# Recognition of a flavodoxin-like domain by a minibinder

The target is a flavodoxin-like domain-containing protein from Bacillota.

Target sequence: MKKLAVLFICALLLSACSPKKAEKSMVVYYSDDDGIEELATKIADHTDSELFRIVPKKDYSSLNEKIDNKKELSAEEIKDMQSTSLLLEQSVPDDWDECDTIYIGFPVSSVMAAPAPVALFLSQNDLKNKTFIPFTIGTQDALDHARESLTFNGARKGWKDGKAFPENYTDLEIEEWVHAENEK

Starting binder sequence: MTIKERLRELALRFIREHNLSPLMRVMVMRAAYSIASDAEKEAGGDEEVDQEAERLFARFLRQAAQ

Modelled complex:
């Protein structure tokens, strides 16, 4: 039956015409409390993404406090900050090379600084051919400044503006934002 | 230029001139933003306040260069 054979050939051609590589996404986050972790989990659910937590081996809060209060850093503190030793529990996420879109979430301090663990994570991974979409709970101005801290030395290529959510964000706000990012 | 923009440019210049780790680079940027934020709260756009902010940041950079 020529009509049935043509339908089989068309169905095979449709199957052989693979869609463009599906864009795979990952949600990466650093969180010093439950707020960013909860938001990151919800974004991962809405994007069907794997979730990766940045876990530092050291606590940077005392260094951050000294810098914010204009205190003198010791020679040992400066030497430790210049160390290139591994400072994360896991630097490279499983399936990192398979993901094109990286949602990256973190808290932003009152001085609009990015957390050091996020900078360490980015320095230890291949960033080529990736789109980074930052998110936080706070203001967009704070997120914009923190993003600048993470993209110094010309690393801004592939970064979107991202989204700062209010503390009382809703699931609808997440859904609408994720949908808008996917249509870009 | 705003004081935040001035200190950001000084920080980026310092980072280019020194071989800083990623951690130190973020801490240099943090110092710039923290000092600029304090200057803006005191009297944003006041040149005397902004010059003091630059002196404070230069002191931090001298420590970081050691």
């Amino acid at each position: 039956m020529k009509k049935l054979a043509v339908l089989f050939i068309c169905a095979l051609l449709l199957s052989a015409c693979s869609p463009k590589k599906a864009e795979k996404s990952m949600v990466v986050y650093y969180s010093d409390d439950d707020g960013i972790e909860e938001l990151a989990t919800k974004i991962a659910d809405h994007t069907d993404s794997e979730l990766f937590r940045i876990v530092p081996k050291k606590d940077y809060s005392s260094l951050n406090e000294k810098i914010d209060n204009k205190k003198e850093l010791s020679a040992e503190e400066i030497k430790d900050m210049q160390s290139t030793s591994l400072l994360l529990e896991q630097s490279v996420p499983d399936d990192w090379d398979e993901c094109d879109t990286i949602y990256i979430g973190f808290p932003v301090s009152s001085v609009m600084a990015a957390p050091a663990p996020v900078a360490l994570f980015l320095s230890q991974n291949d960033l080529k051919n990736k789109t980074f979409i930052p998110f936080t709970i706070g203001t967009q101005d704070a997120l914009d400044h923190a993003r600048e801290s993470l993209t110094f030395n010309g690393a801004r290529k592939g970064w979107k503006d991202g989204k700062a959510f209010p503390e009382n964000y809703t699931d609808l706000e997440i859904e609408e934002w994720v949908h808008a990012e996917n249509e870009k | 230029m705003t004081i935040k923009e001035r200190l950001r440019e000084l920080a980026l210049r310092f980072i280019r001139e020194h071989n800083l780790s990623p951690l130190m680079r973020v801490m240099v940027m943090r110092a710039a933003y923290s000092i600029a934020s304090d200057a803006e709260k005191e009297a944003g756009g006041d040149e005397e306040v902004d010059q003091e902010a630059e002196r404070l940041f230069a002191r931090f950079l001298r420590q970081a260069a050691q």

Every structure and every effect reported here comes from computational prediction rather than measurement.

## Helix 3 beside target E72

The first trial models Q63R, and it appears to leave predicted binding unaffected. Q63, in the binder's third helix, rests against target E72 and hydrogen-bonds to the backbone of target L73. Arginine keeps both contacts and adds a salt bridge to E72, while binder F60 loses touch with target I67. The gain and loss may offset each other, and the starting design remains the parent sequence.

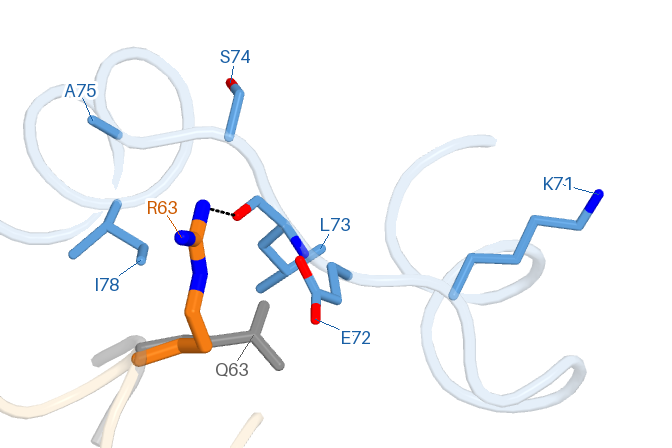
Q63R near target E72 and L73, with the old side chain gray, the new one orange and target residues blue. The close-ups each come from a single predicted structure, whose polar contacts are dashed; only those that persist from model to model count as bonds in the text.

Introducing Q63D instead decreases the binder's predicted affinity. The shorter aspartate gives up the packing and the backbone hydrogen bond, and brings a negative charge close to target E72. The site seems to suit a long hydrogen-bond donor, which glutamine and arginine both provide. Q63 stays.

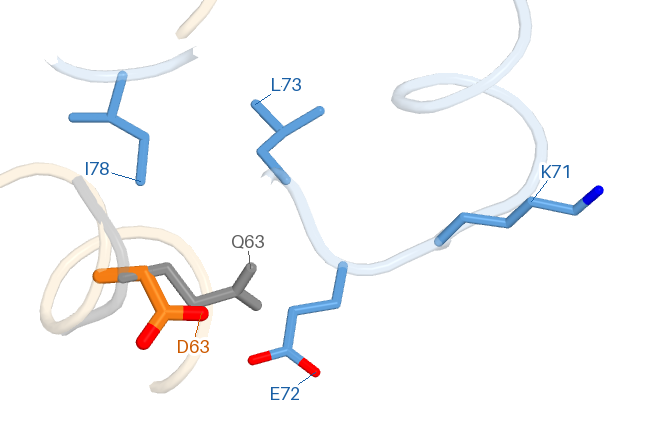
Q63D near target K71, E72, L73 and I78.

## Helix 2 and the surface around target I67 and M81

When L23M is introduced into the parent sequence, predicted binding is essentially unchanged. Binder L23, near the start of helix 2, lies against target Y60, M81 and A116. Methionine touches the same three and also reaches target L120, although binder Y33 loses its hydrogen bond to target E148. Either nonpolar side chain apparently serves this patch, and leucine is retained.

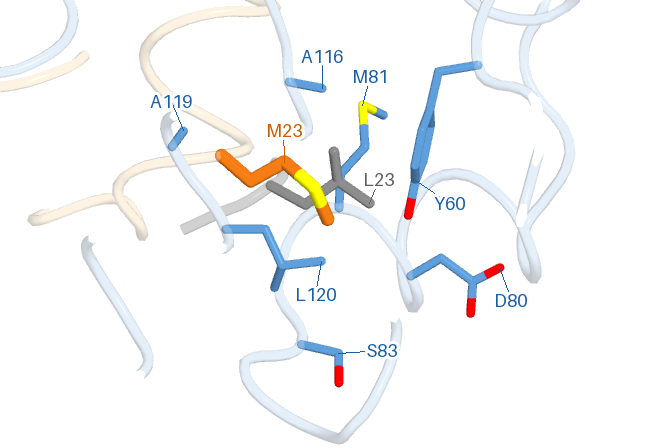
L23M among target Y60, M81, A116 and L120.

The next substitution modeled is S34N, and it appears to enhance predicted binding greatly. The serine, in helix 2, hydrogen-bonds to target K70 and the backbone of target D68, and touches target V111. Asparagine exchanges these contacts for a hydrogen bond to the D68 side chain, and the binder shifts position.

In helix 1, binder K4 takes over from R8 the salt bridge to target E148, and both side chains settle against target F152. Binder I15 and P22 leave target F152 and S123, respectively. The benefit may come from this whole rearrangement as much as from the amide's own bond. S34N becomes part of the parent sequence.

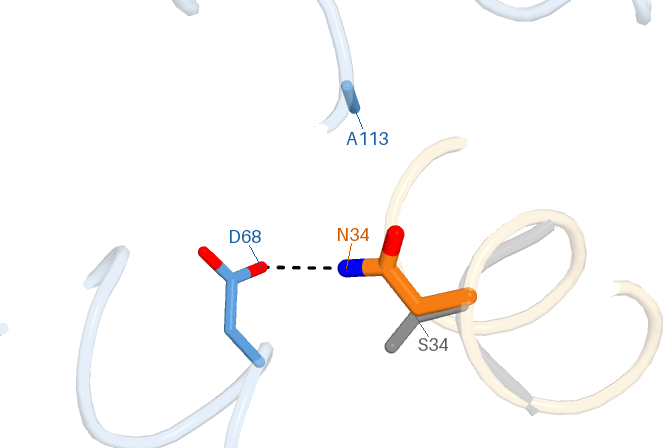
S34N beside target D68 and A113, with the old binder laid onto the new pose.

Introducing F60W into the binder sharply decreases its predicted affinity. Binder F60, in helix 3, leans on target I67, and the larger tryptophan reaches target L73 as well. The binder moves, however: its K4 and R8 leave target F152, and the salt bridge to target E148 reverts to R8. The extra bulk plausibly costs the arrangement that came with S34N, and F60 is kept.

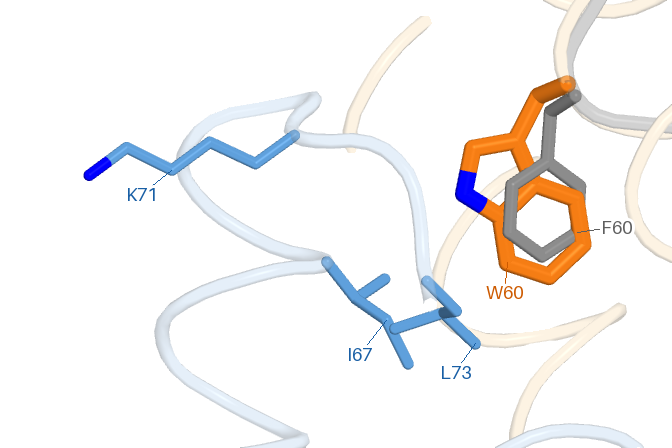
F60W near target I67, K71 and L73, with the old binder laid onto the new pose.

When R8M/S21Y is introduced into the parent sequence, predicted binding is greatly weakened. Binder R8 had lain against target F152, while S21, in the loop before helix 2, had hydrogen-bonded to the backbone of target M81 and, through its own backbone, to target Q82. The variant cannot be placed reliably, so its contacts are unknown. Tyrosine may be too large for such a close approach, but either substitution could be responsible, and neither is kept.

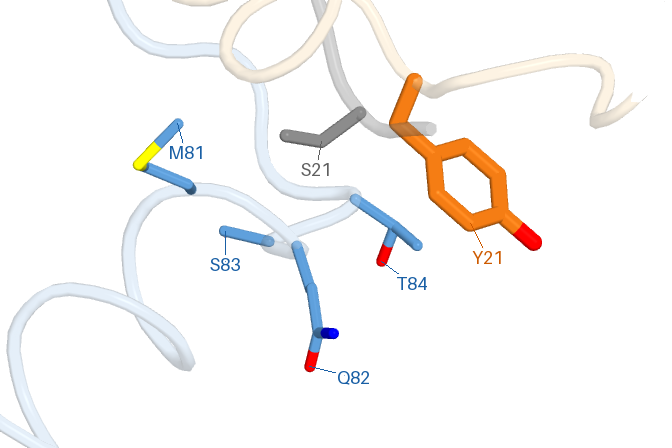
S21Y near target M81, Q82, S83 and T84.

What is modeled in this case is R30Y, and it appears to leave predicted binding about the same. Binder R30, midway along helix 2, forms a salt bridge with target D68, touches target N64 and A113, and hydrogen-bonds to the backbone of target A114. Tyrosine loses the salt bridge but preserves the backbone bond, laying its ring against target A113, A114, A119 and S149. Positive charge thus seems dispensable when packing compensates. The parent sequence keeps R30.

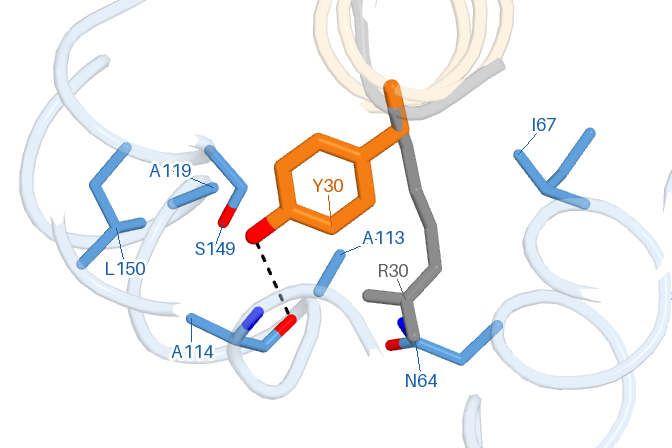
R30Y among target A113, A114, A119 and S149.

Introducing M27Y/S37D into helix 2 greatly lowers predicted affinity. Binder M27 sits against target I67 and M81, and tyrosine extends this contact to target L63, N64 and A116, with a hydrogen bond to N64. Binder position 37 goes from grazing target H145 to grazing target S110. As with F60W, the binder shifts, its K4 loses target E148, and its K4 and R8 leave target F152. Local gains may again be outweighed by distant losses, though the two substitutions cannot be judged separately. Both are dropped.

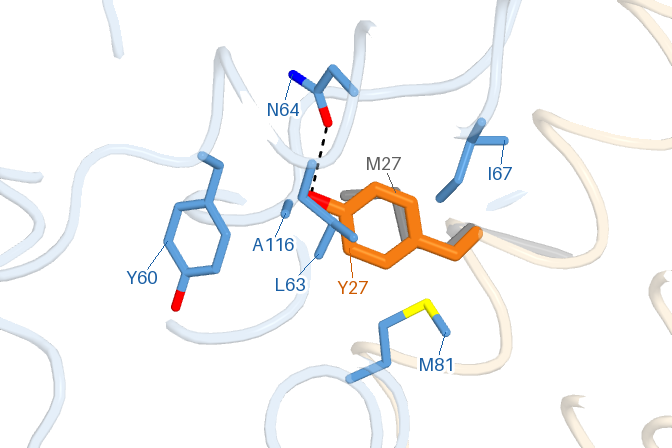
M27Y among target L63, N64, I67, M81 and A116, with the old binder laid onto the new pose.

When S21Y/N34H is introduced into the parent sequence, binding is predicted to be much weaker. The pair replaces the binder side chains that hydrogen-bond to the backbone of target M81 and to target D68, and no dependable arrangement of the complex emerges. S21Y has now appeared in two such variants, which casts suspicion on it without isolating its effect. S21 and N34 remain.

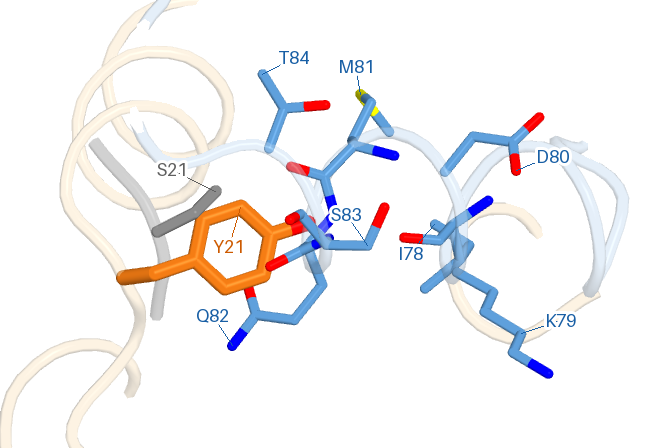
S21Y near target M81, Q82 and S83, with the variant laid onto the earlier design's pose.

Modeled on its own, Y33R appears to impair predicted binding severely. Binder Y33, in helix 2, spreads across target H145, E148, S149 and F152 and hydrogen-bonds to H145 and E148. Arginine could in principle pair with that glutamate, but the variant's position on the target is too uncertain to assign contacts. A flexible, charged chain probably cannot replace a flat ring tipped with a hydroxyl, and Y33 is retained.

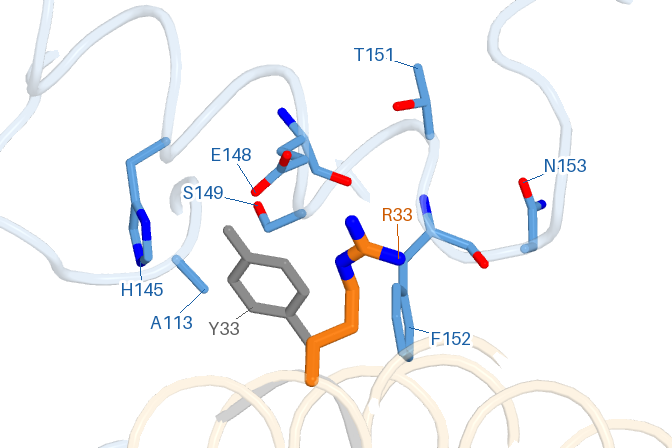
Y33R near target H145, E148, S149 and F152, with the variant laid onto the earlier design's pose.

Introducing R30M/A64R into the binder causes a large fall in predicted affinity. Methionine at position 30 touches only target A116, forfeiting the salt bridge to target D68 and the bond to the backbone of target A114. In helix 3, binder A64 had brushed target I78, and arginine finds no lasting partner. The contrast with R30Y suggests that the backbone bond matters, although A64R may share the responsibility. Neither is carried forward.

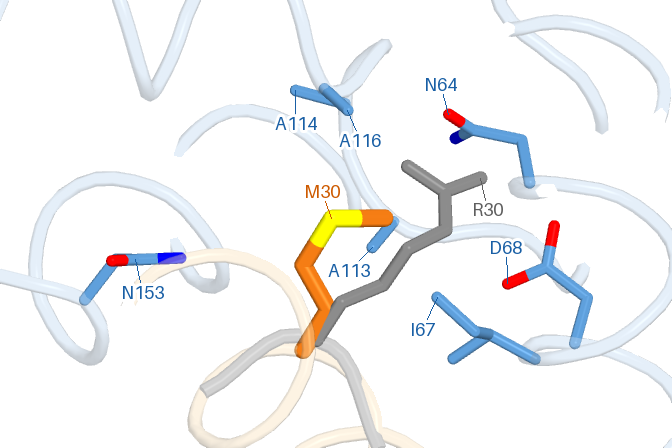
R30M among target D68, A113, A114 and A116.

## The binder's loops and the helix between them

When A43D is introduced into the parent sequence, predicted binding is greatly weakened. Position 43 lies in the loop after helix 2, where neither residue makes steady contact with the target. Elsewhere, binder I35 and D38 stop packing against target K70 and binder S21 loses its bond to target Q82, while new contacts appear, including binder P22 with target L87. These changes do not readily explain so large an effect. The charge may disturb the binder's own fold, and A43 stays.

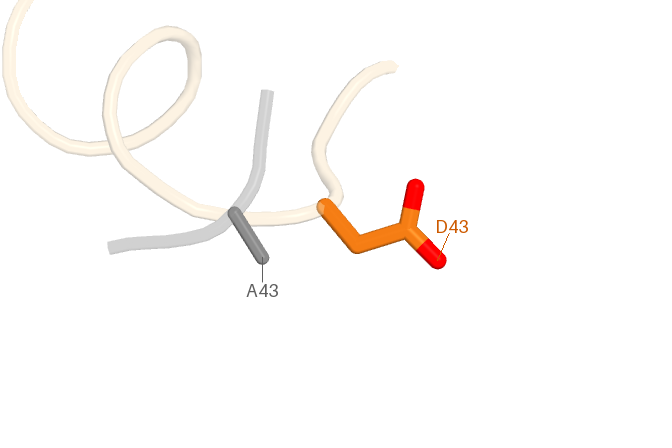
A43D, with no target residue close enough to be drawn.

The substitution modeled here is M24Y, and it appears to make little difference to predicted binding. Binder M24, early in helix 2, covers target I78 and M81, and tyrosine covers both while adding target Q82. Other contacts are traded: binder L23 gains target T84 and L120, while binder Q63 loses its bond to the backbone of target L73. The site seems to have room for a ring without rewarding it, so M24 remains.

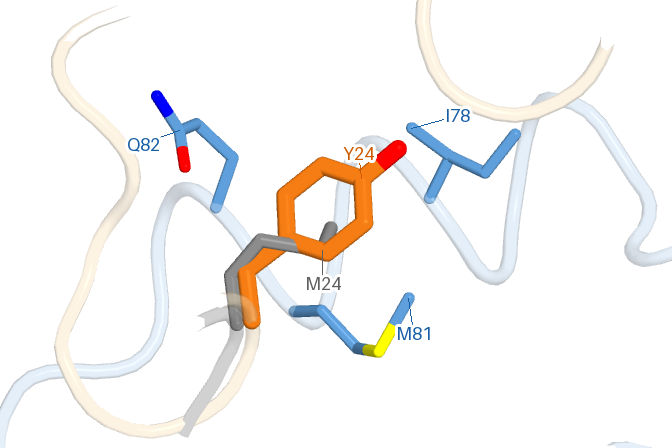
M24Y beside target I78, M81 and Q82.

Introducing L20Q/R30V into the binder decreases its predicted affinity. Binder loop residue L20 only skims target Q82, and glutamine makes no steady contact. Valine at position 30 scarcely reaches target N64, I67, D68 and A113, and its side chain cannot form arginine's polar bonds. This fits a need for reach and a hydrogen-bond donor there, though the effect of L20Q is not separated. Both are set aside.

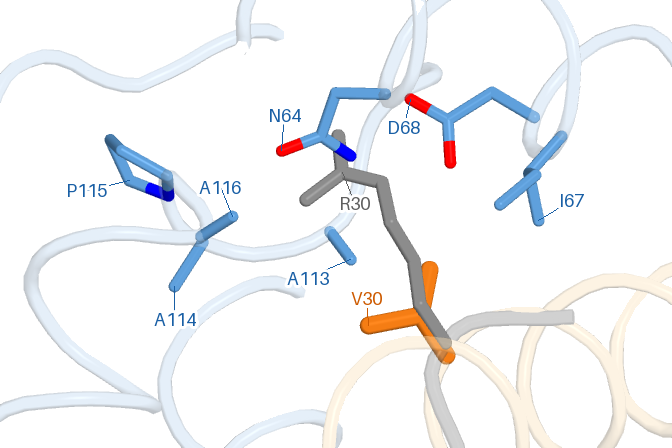
R30V near target N64, I67, D68, A113 and A114.

## The edge at target E148 and F152

When A32F is introduced into the parent sequence, predicted binding is much weaker. Binder A32, in helix 2, lightly touches target F152, but phenylalanine makes no steady contact with that ring or any other target residue. Binder K4 loses target F152 and binder M29 loses target N153, although binder R59 gains a salt bridge to target E72. The bulky ring may unsettle its neighbors along this edge, and alanine is kept.

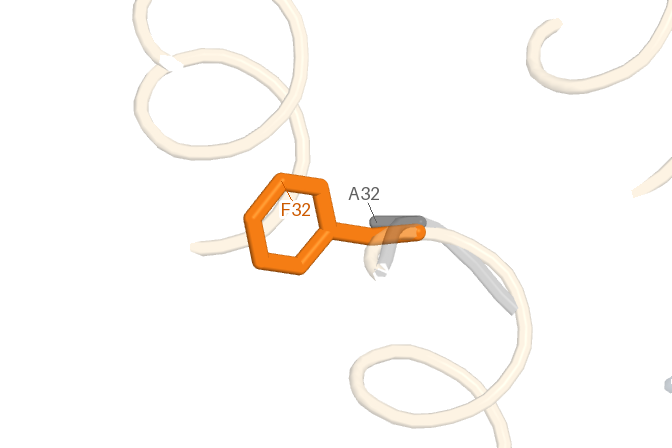
A32F, with the old binder laid onto the new pose and no target residue close enough to be drawn.

What is modeled next is K4V, and it appears to impair predicted binding strongly. In helix 1, binder K4 pairs its charge with target E148 and lies against target F152. The short, neutral valine does neither, and the contacts of binder R8 with target F152 and binder M29 with target N153 also disappear. This supports the inference that K4 helps hold the arrangement first seen with S34N. The lysine stays.

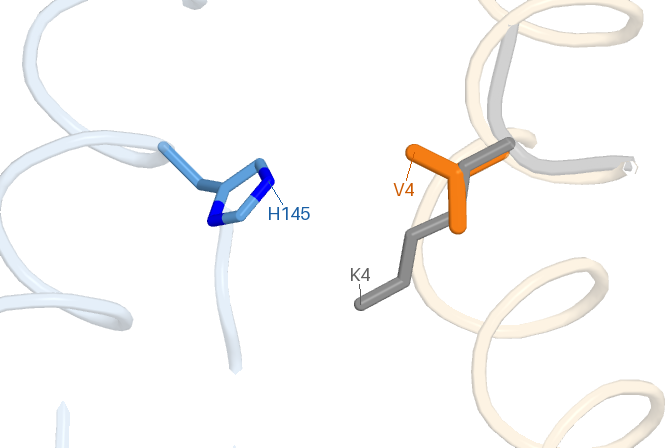
K4V near target H145, with the old binder laid onto the new pose.

## The margins at target Q82 and K70

Introducing N19D/D38S into the binder increases its predicted affinity. Binder position 19, in the loop before helix 2, only grazes target Q82 as either residue. Binder D38, late in helix 2, had formed a salt bridge with target K70, whereas serine just brushes target K70 and M112. Meanwhile binder V26, M27 and R30 all gain contact with target A116, and R30 leaves target N64.

A salt bridge exposed to water often contributes little, and releasing this one may let helix 2 seat more closely. Neither substitution is tested alone, however, so the credit belongs to the pair, and both are carried forward.

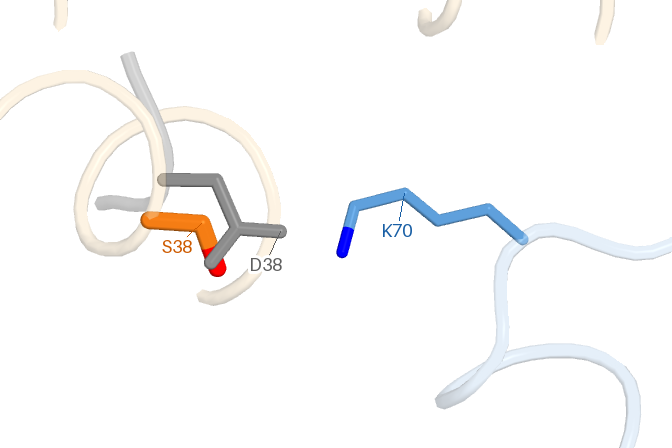
D38S beside target K70.

## The interface as a whole

The best design overall carries N19D/S34N/D38S. It is predicted to bind far better than the starting design, and its interface is modeled with confidence.

Final binder sequence: MTIKERLRELALRFIREHDLSPLMRVMVMRAAYNIASSAEKEAGGDEEVDQEAERLFARFLRQAAQ

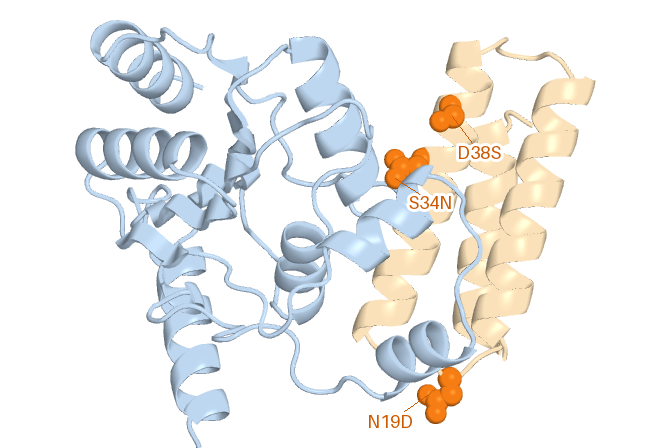
The whole final complex, with the target pale blue, the binder pale orange and the side chains that differ from the start as orange spheres.

The predictions favor a binder whose second helix carries most of the interface. Its nonpolar L23, M24, V26 and M27 cover the surface formed by target Y60, I67, I78, M81 and A116, with methionine tolerated at 23 and tyrosine at 24. Binder position 30 is best served by a long hydrogen-bond donor, arginine or tyrosine, that reaches the backbone of target A114. Tyrosine is favored at 33, against target H145 and E148, and asparagine at 34, bonded to target D68.

Around this helix, the predictions favor long basic side chains at binder positions 4 and 8 beside target E148 and F152, a small serine at 21 against the target backbone, and glutamine or arginine at 63. Binder D19 and S38 are favored as a pair. They disfavor aspartate at binder positions 43 and 63, added bulk at 32 and 60, and substitutions that gain local contacts while drawing binder K4 and R8 away from target F152.